A phenylalanine sits among the charged side chains of a helical stretch in dephospho-CoA kinase from Bacteriovoracaceae, the target of this 66-residue minibinder. Every structure and binding effect described here is computed, not measured.

Target sequence: MKKLKSKWITKDQSSRLYNIPVPIVALTGGIATGKSTVAQMFRDENIPVIDADRLVKGIYSQKESFDFVFKNFKDAIIDEAIHFKTLRELAFKTPENQLLLETYIYSRMPDAFSSAYGAFEPHGFVVYDVPLLFEKKLNEKTDLAVCTYAPRSIQLERLVKRDNISTELAENILSKQMDIEEKKKRSDLFIENMADFLTLEKNFRQLLTTLCE

Starting binder: MSESERQYVQVIRVLDRYEEAFDNGDFDFDDFIYDFDVFLEYAKNHNDEELRERARELKLLAFPGE

This is the structural model for those sequences.
Amino acid sequence: MKKLKSKWITKDQSSRLYNIPVPIVALTGGIATGKSTVAQMFRDENIPVIDADRLVKGIYSQKESFDFVFKNFKDAIIDEAIHFKTLRELAFKTPENQLLLETYIYSRMPDAFSSAYGAFEPHGFVVYDVPLLFEKKLNEKTDLAVCTYAPRSIQLERLVKRDNISTELAENILSKQMDIEEKKKRSDLFIENMADFLTLEKNFRQLLTTLCE
Amino acid sequence: MSESERQYVQVIRVLDRYEEAFDNGDFDFDDFIYDFDVFLEYAKNHNDEELRERARELKLLAFPGE
């Protein structure tokens, strides 16, 4: 079990996202900076990692969510399961439907987080992939932010290769996000992912030494 | 195929991959949300109401209200 250094513990429970009883290490990065690889490295160390996208997917898998969809969006139930394409078409149809779905999901996020956290063995902190960390000021509800970093030129090269798209489209995509240098500057720590996996693993070990006692 | 048409086809393919990733549990909202404005831009430039609706529908399911 790893214990976070006391200097990184900047919040109490009441000031943390969802009133979590342990420190939250927010994990952020830019497109093609390798955030998911770093998240997996934390998991390989038996450190709890919670991903907001997986929480939402988990909510949709619950029996209560099936009942909610059956009651409010019945045509989206096909073969005794939620048909997500139909659900999104129905929910998008009116502002009232959009609000109904949004309100349902939001009301379940705290319990979803608590259940996901409770499924781990007790640990000294949690890593959380927080969507729109800086854009929504969610960093103010976490103890510290760690940025998975690669310079924009490397992001561009990786995005072109990953998605098999033109350089021009890739540049347009990058222009819509907060600059990776700004994310790095606003984060408490960063981990470079500029070379191969072995180098990233070495940098991850150094990050753990910085984070943990 | 013109450069504009090629880029438009690429935009459609990228959205297809996000929809598949959502259905398979591999969806990354941070990646998607930055591509979202690109989807809206290309939908507008090509008068493609379906592209716009697909992108907005997926955003609604993935992380509604944020």

Each trial mutates the parent sequence, meaning the best binder so far, and is compared with it.

Problem: Binder Phe22 in helix 1 rests on target Phe84, and binder Leu60 in helix 3 on target Ala91, Gln98, Leu101 and Glu102. What's the likely effect of Phe22→Leu with Leu60→Pro?

Solution: A predicted loss in binding. The variant has no reliable pose. Proline may disrupt helix 3 and leucine may cover Phe84 less well, but the effects cannot be separated.

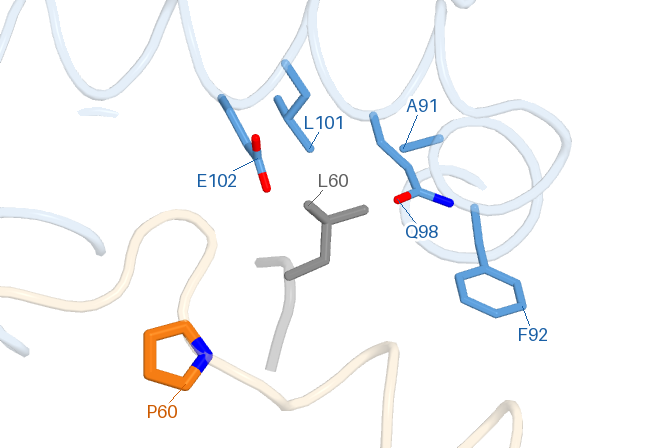
Leu60→Pro, overlaid on the parent's pose, with the old side chain gray, the new one orange, and target Ala91, Phe92, Gln98, Leu101 and Glu102 blue. The close-ups each come from a single predicted structure, whose polar contacts are dashed; some don't hold up in repeat predictions, and the text doesn't count them.

Problem: Binder Glu41 hydrogen-bonds to target Asn172 and pairs with Lys176, while binder Asp23 and Ala62 only graze the target. Would Asp23→Asn, Glu41→Ile and Ala62→Ser be worth keeping?

Solution: No, predicted binding declines. The new contacts are uncertain, though isoleucine's inability to form the Lys176 salt bridge is a plausible cause.

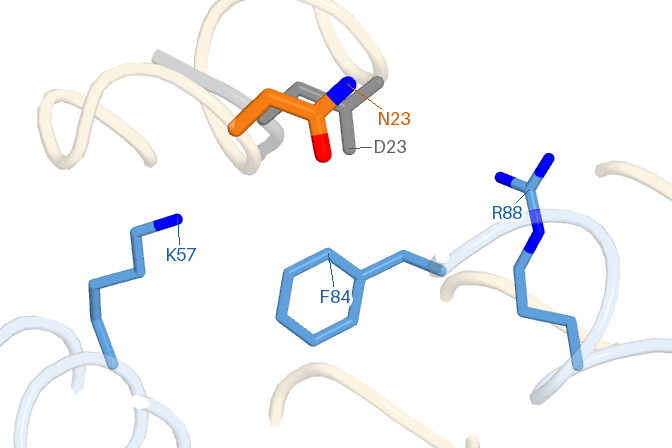
Asp23→Asn beside target Lys57, Phe84 and Arg88.

Problem: Binder Asp30 pairs with target Lys35 near Asp129, binder Val38 touches target Asn172, Ile173 and Lys176, and binder Glu66 meets target Tyr106 and Lys136. Is binding lost with Asp30→Arg, Val38→Asn and Glu66→Trp?

Solution: No, it's predicted to be preserved, and the parent sequence stays. No dependable pose explains this tolerance.

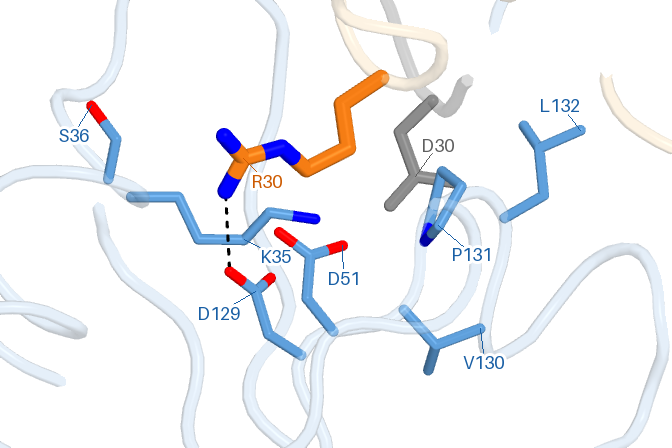
Asp30→Arg near target Lys35, Asp129, Pro131 and Leu132.

Problem: Binder Asp28 lies near the like-charged target Asp53, binder Glu57 against target Arg88, Glu89 and Phe92, and binder Glu66 against target Tyr106. What's the likely effect of Asp28→Glu, Glu57→Pro and Glu66→Asp?

Solution: No real change in predicted binding, so none is kept. Glu28 finds no steady partner, Pro57 retains Arg88 and Phe92, and Asp66 pairs with target Lys136. Contacts gained and lost elsewhere may cancel out.

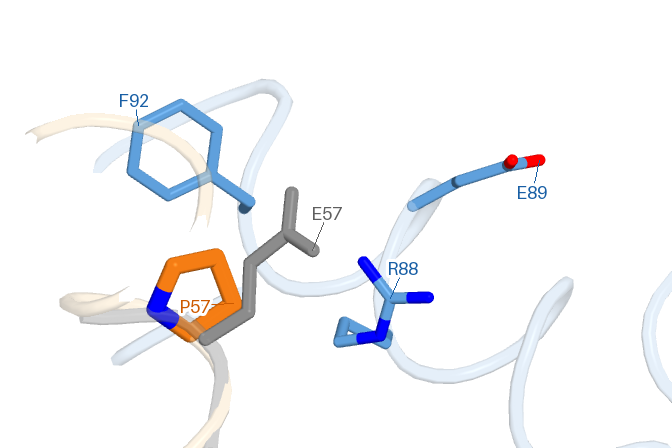
Glu57→Pro beside target Arg88, Glu89 and Phe92.

Problem: Binder Glu19 brushes target Arg88, and binder Asp31 in helix 2 touches target Ile31 and pairs with Arg162. Would Glu19→Arg and Asp31→Glu be worth adopting?

Solution: No, modelled binding declines, and the pose is uncertain. Arginine may repel Arg88, or the longer glutamate may fit poorly beside Arg162.

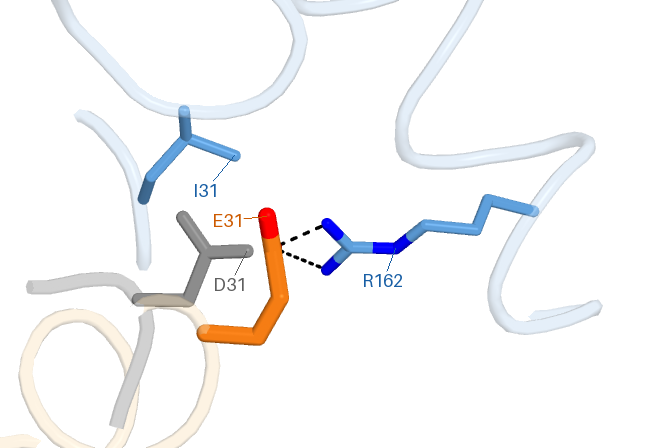
Asp31→Glu beside target Ile31 and Arg162.

Problem: In a binder loop, Phe29 leans on target Pro131 and Leu132, its backbone hydrogen-bonded to Asp53. Is binding lost with Phe29→Gln?

Solution: No, predicted binding holds, and the parent sequence stands. Gln29 keeps the backbone bond and touches target Ala52, Asp53 and Pro131, suggesting that the ring is dispensable.

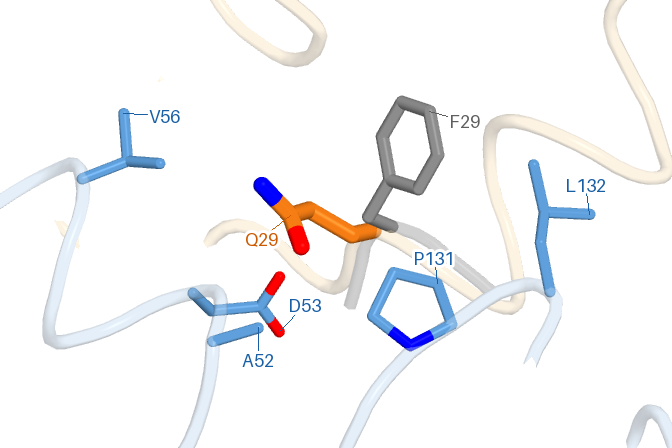
Phe29→Gln among target Ala52, Asp53, Pro131 and Leu132.

Problem: Binder Val38 in helix 2 sits against target Asn172, Ile173 and Lys176. What's the likely effect of Val38→Thr?

Solution: Little change in computed binding, so valine stays. Threonine has a similar branched shape, but the pose is too uncertain to confirm similar packing.

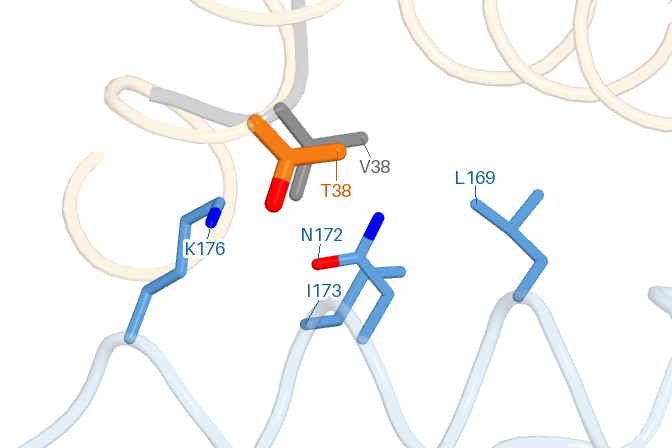
Val38→Thr beside target Leu169, Asn172, Ile173 and Lys176.

Problem: In binder helix 1, Gln7 hydrogen-bonds to target Glu168, and Arg13 to the target backbone at Asp163 and Asn164. Would Gln7→Arg and Arg13→Glu be worth keeping?

Solution: Not especially; predicted binding barely changes. Arg7 forms a salt bridge with Glu168, while Glu13 makes no lasting contact, so one may offset the other.

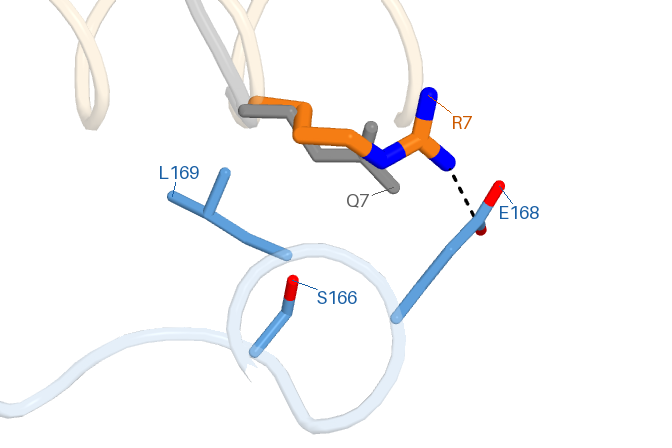
Gln7→Arg near target Ser166, Glu168 and Leu169.

Problem: Binder loop residue Asp30 pairs with target Lys35 near the acidic Asp129, and binder Leu61 contacts target Tyr60, Phe84, Leu87 and Arg88. Is binding lost with Asp30→Ser and Leu61→Met?

Solution: No, a large gain is predicted, and this becomes the parent sequence. Ser30 hydrogen-bonds to Lys35 without placing a negative charge beside Asp129. Met61 lies against target Leu87, Arg88, Phe92 and Leu101, where its flexible chain may fit the largely hydrophobic surface better. Neither mutation can be credited alone, and the earlier variant that replaced Asp30 with arginine brought no gain.

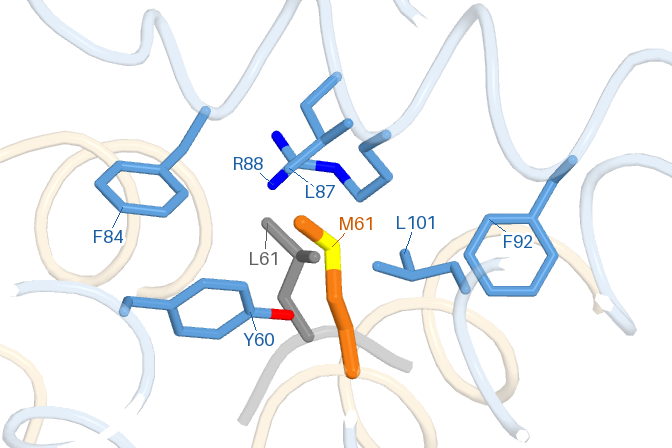
Leu61→Met among target Tyr60, Phe84, Leu87, Arg88, Phe92 and Leu101.

Problem: Binder Asp23 meets target Phe84, Lys85 and Arg88, binder Glu57 touches target Phe92, and binder Pro64 contacts target Ile105 and Tyr106. What's the likely effect of Asp23→Glu, Glu57→Leu and Pro64→Val?

Solution: No real change is predicted, and none is kept. Glu23 retains a salt bridge to Arg88, Leu57 adds target Arg88 and Ala91, and Val64 adds target Met109. Losses elsewhere, including binder Phe22 leaving Phe84, may balance this extra packing.

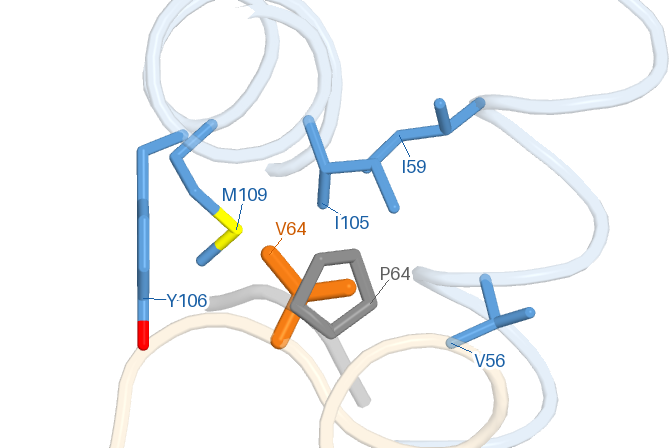
Pro64→Val near target Ile105, Tyr106 and Met109, with the parent overlaid on the new pose.

Problem: Binder Ala62, just past helix 3, scarcely reaches target Val56. Would Ala62→Glu be worth adopting?

Solution: Yes, predicted binding improves, and it joins the parent sequence. Glu62 only grazes target Lys136, so direct contact explains little. Charge attraction may help, as may new packing of binder Phe22 on target Arg88 and binder Phe27 on target Val56 and Lys57.

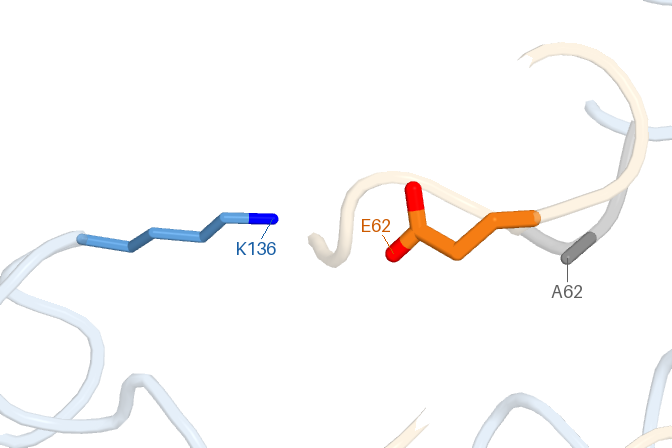
Ala62→Glu near target Lys136.

Problem: Binder Phe22 rests on target Phe84 and Arg88, and binder Phe27 on target Val56, Lys57, Tyr60 and Phe84. Is binding lost with Phe22→Met and Phe27→Ala?

Solution: Yes, predicted binding falls sharply, with no reliable pose. The rings probably cover this aromatic patch together, and alanine is too small to substitute, though each mutation's share is unknown.

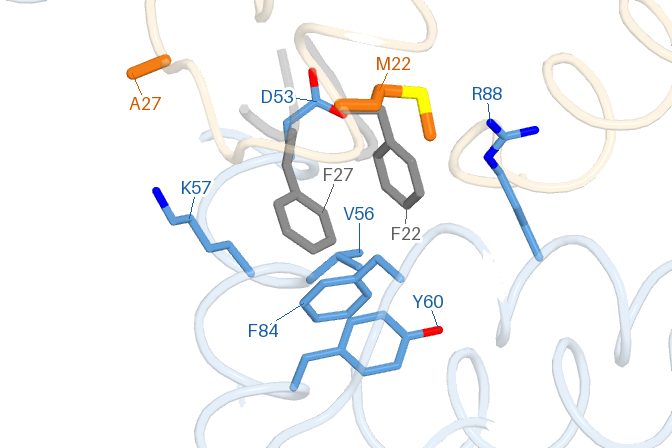
Phe22→Met and Phe27→Ala, overlaid on the parent's pose, near target Val56, Lys57, Tyr60, Phe84 and Arg88.

Problem: Binder Gln7 skims target Glu168, binder Asp35 touches target Ile173 near the acidic Asp163, and binder Arg56 lies on target Phe92. What's the likely effect of Gln7→Met, Asp35→Tyr and Arg56→Lys?

Solution: A predicted gain, and all three enter the parent sequence. Met7 settles against Glu168, Lys56 keeps Phe92, and Tyr35 hydrogen-bonds to Asp163 while retaining Ile173. Replacing repulsion with a hydrogen bond is a plausible reason, but no variant isolates it.

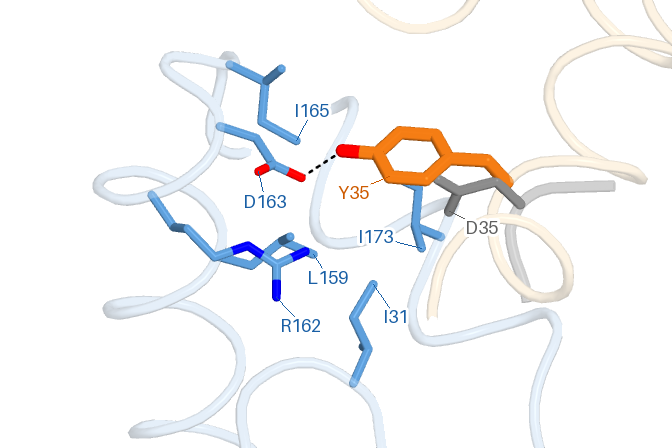
Asp35→Tyr among target Ile31, Leu159, Asp163 and Ile173.

Problem: Binder Asp23 touches target Lys85 and pairs with Arg88, binder Asp28 lies near target Asp53, and binder Tyr35 hydrogen-bonds to target Asp163. Would Asp23→Trp, Asp28→Asn and Tyr35→Met be worth keeping?

Solution: No, modelled binding drops steeply. Trp23 and Asn28 hardly reach the target, and Met35 touches target Ile31 and Ile173 without the hydrogen bond. Arg88 loses its salt bridges to both binder positions 19 and 23, so lost polar contacts probably contribute.

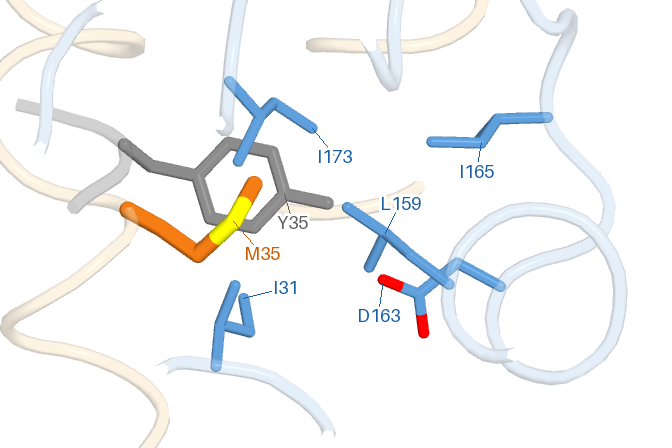
Tyr35→Met among target Ile31, Leu159, Asp163 and Ile173.

Problem: Binder Asp23, Asp31 and Glu41 pair with target Arg88, Arg162 and Lys176, respectively. Is binding lost with Asp23→Glu, Asp31→Glu and Glu41→Ala?

Solution: Yes, a large loss is predicted. Both lengthened acids keep their salt bridges, but Ala41 gives up the bonds to target Lys176 and Asn172, and binder Glu19 leaves Arg88. Removing Glu41 and lengthening Asp31 each appear in earlier losses, so either may contribute.

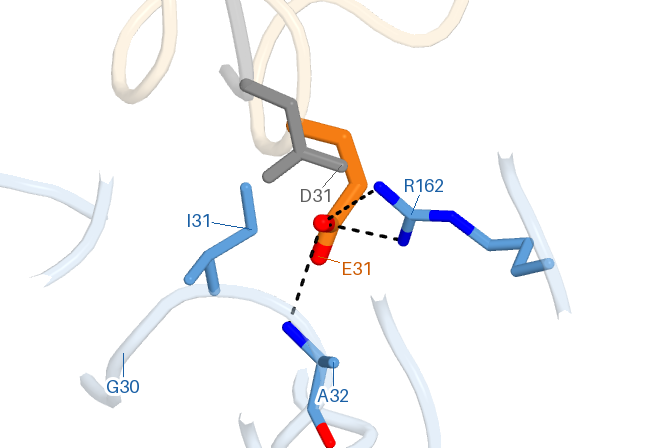
Asp31→Glu beside target Gly30, Ile31, Ala32 and Arg162.

Problem: Binder Leu60 nestles against target Ala91, Phe92, Gln98 and Glu102. What's the likely effect of Leu60→Asp?

Solution: A loss in predicted binding, so leucine stays. Asp60 keeps Phe92 and hydrogen-bonds to Gln98, but brings negative charge close to Glu102, while binder Phe27 loses much of its packing. Repulsion and reduced hydrophobic contact probably outweigh the new bond.

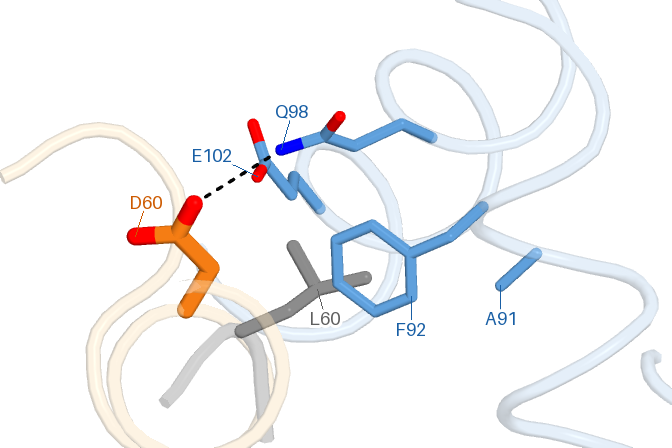
Leu60→Asp beside target Ala91, Phe92, Gln98 and Glu102.

The best design carries Gln7→Met, Asp30→Ser, Asp35→Tyr, Arg56→Lys, Leu61→Met and Ala62→Glu. It is predicted to bind far better than the start, with a confidently modelled interface.

Final binder: MSESERMYVQVIRVLDRYEEAFDNGDFDFSDFIYYFDVFLEYAKNHNDEELRERAKELKLMEFPGE

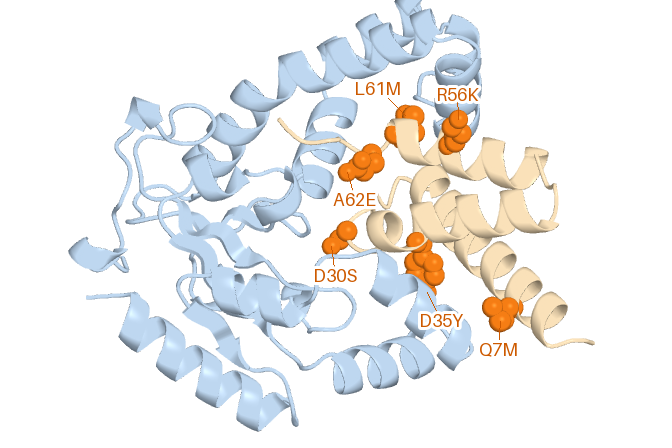
The final complex, with the target pale blue, the binder pale orange and side chains that differ from the start as orange spheres.

The predictions favor a binder with aromatic rings at positions 22 and 27, around target Phe84, and hydrophobic Leu60 and Met61, near target Phe92 and Leu101. They also favor acids facing the target's basic residues: binder Glu19 and Asp23 at Arg88, Asp31 at Arg162, Glu41 at Lys176, and Glu62, which forms a salt bridge with Lys136 in the final model. Near target Asp129 and Asp163, they favor neutral hydroxyl groups, as in binder Ser30 and Tyr35. Binder positions 29 and 38 appear to tolerate polar replacements.

Most of these preferences rest on combined mutations. With that caution, the predictions favor a binder that avoids aspartate or proline at 60, a longer acid at 31, and loss of Glu41 or the paired phenylalanines.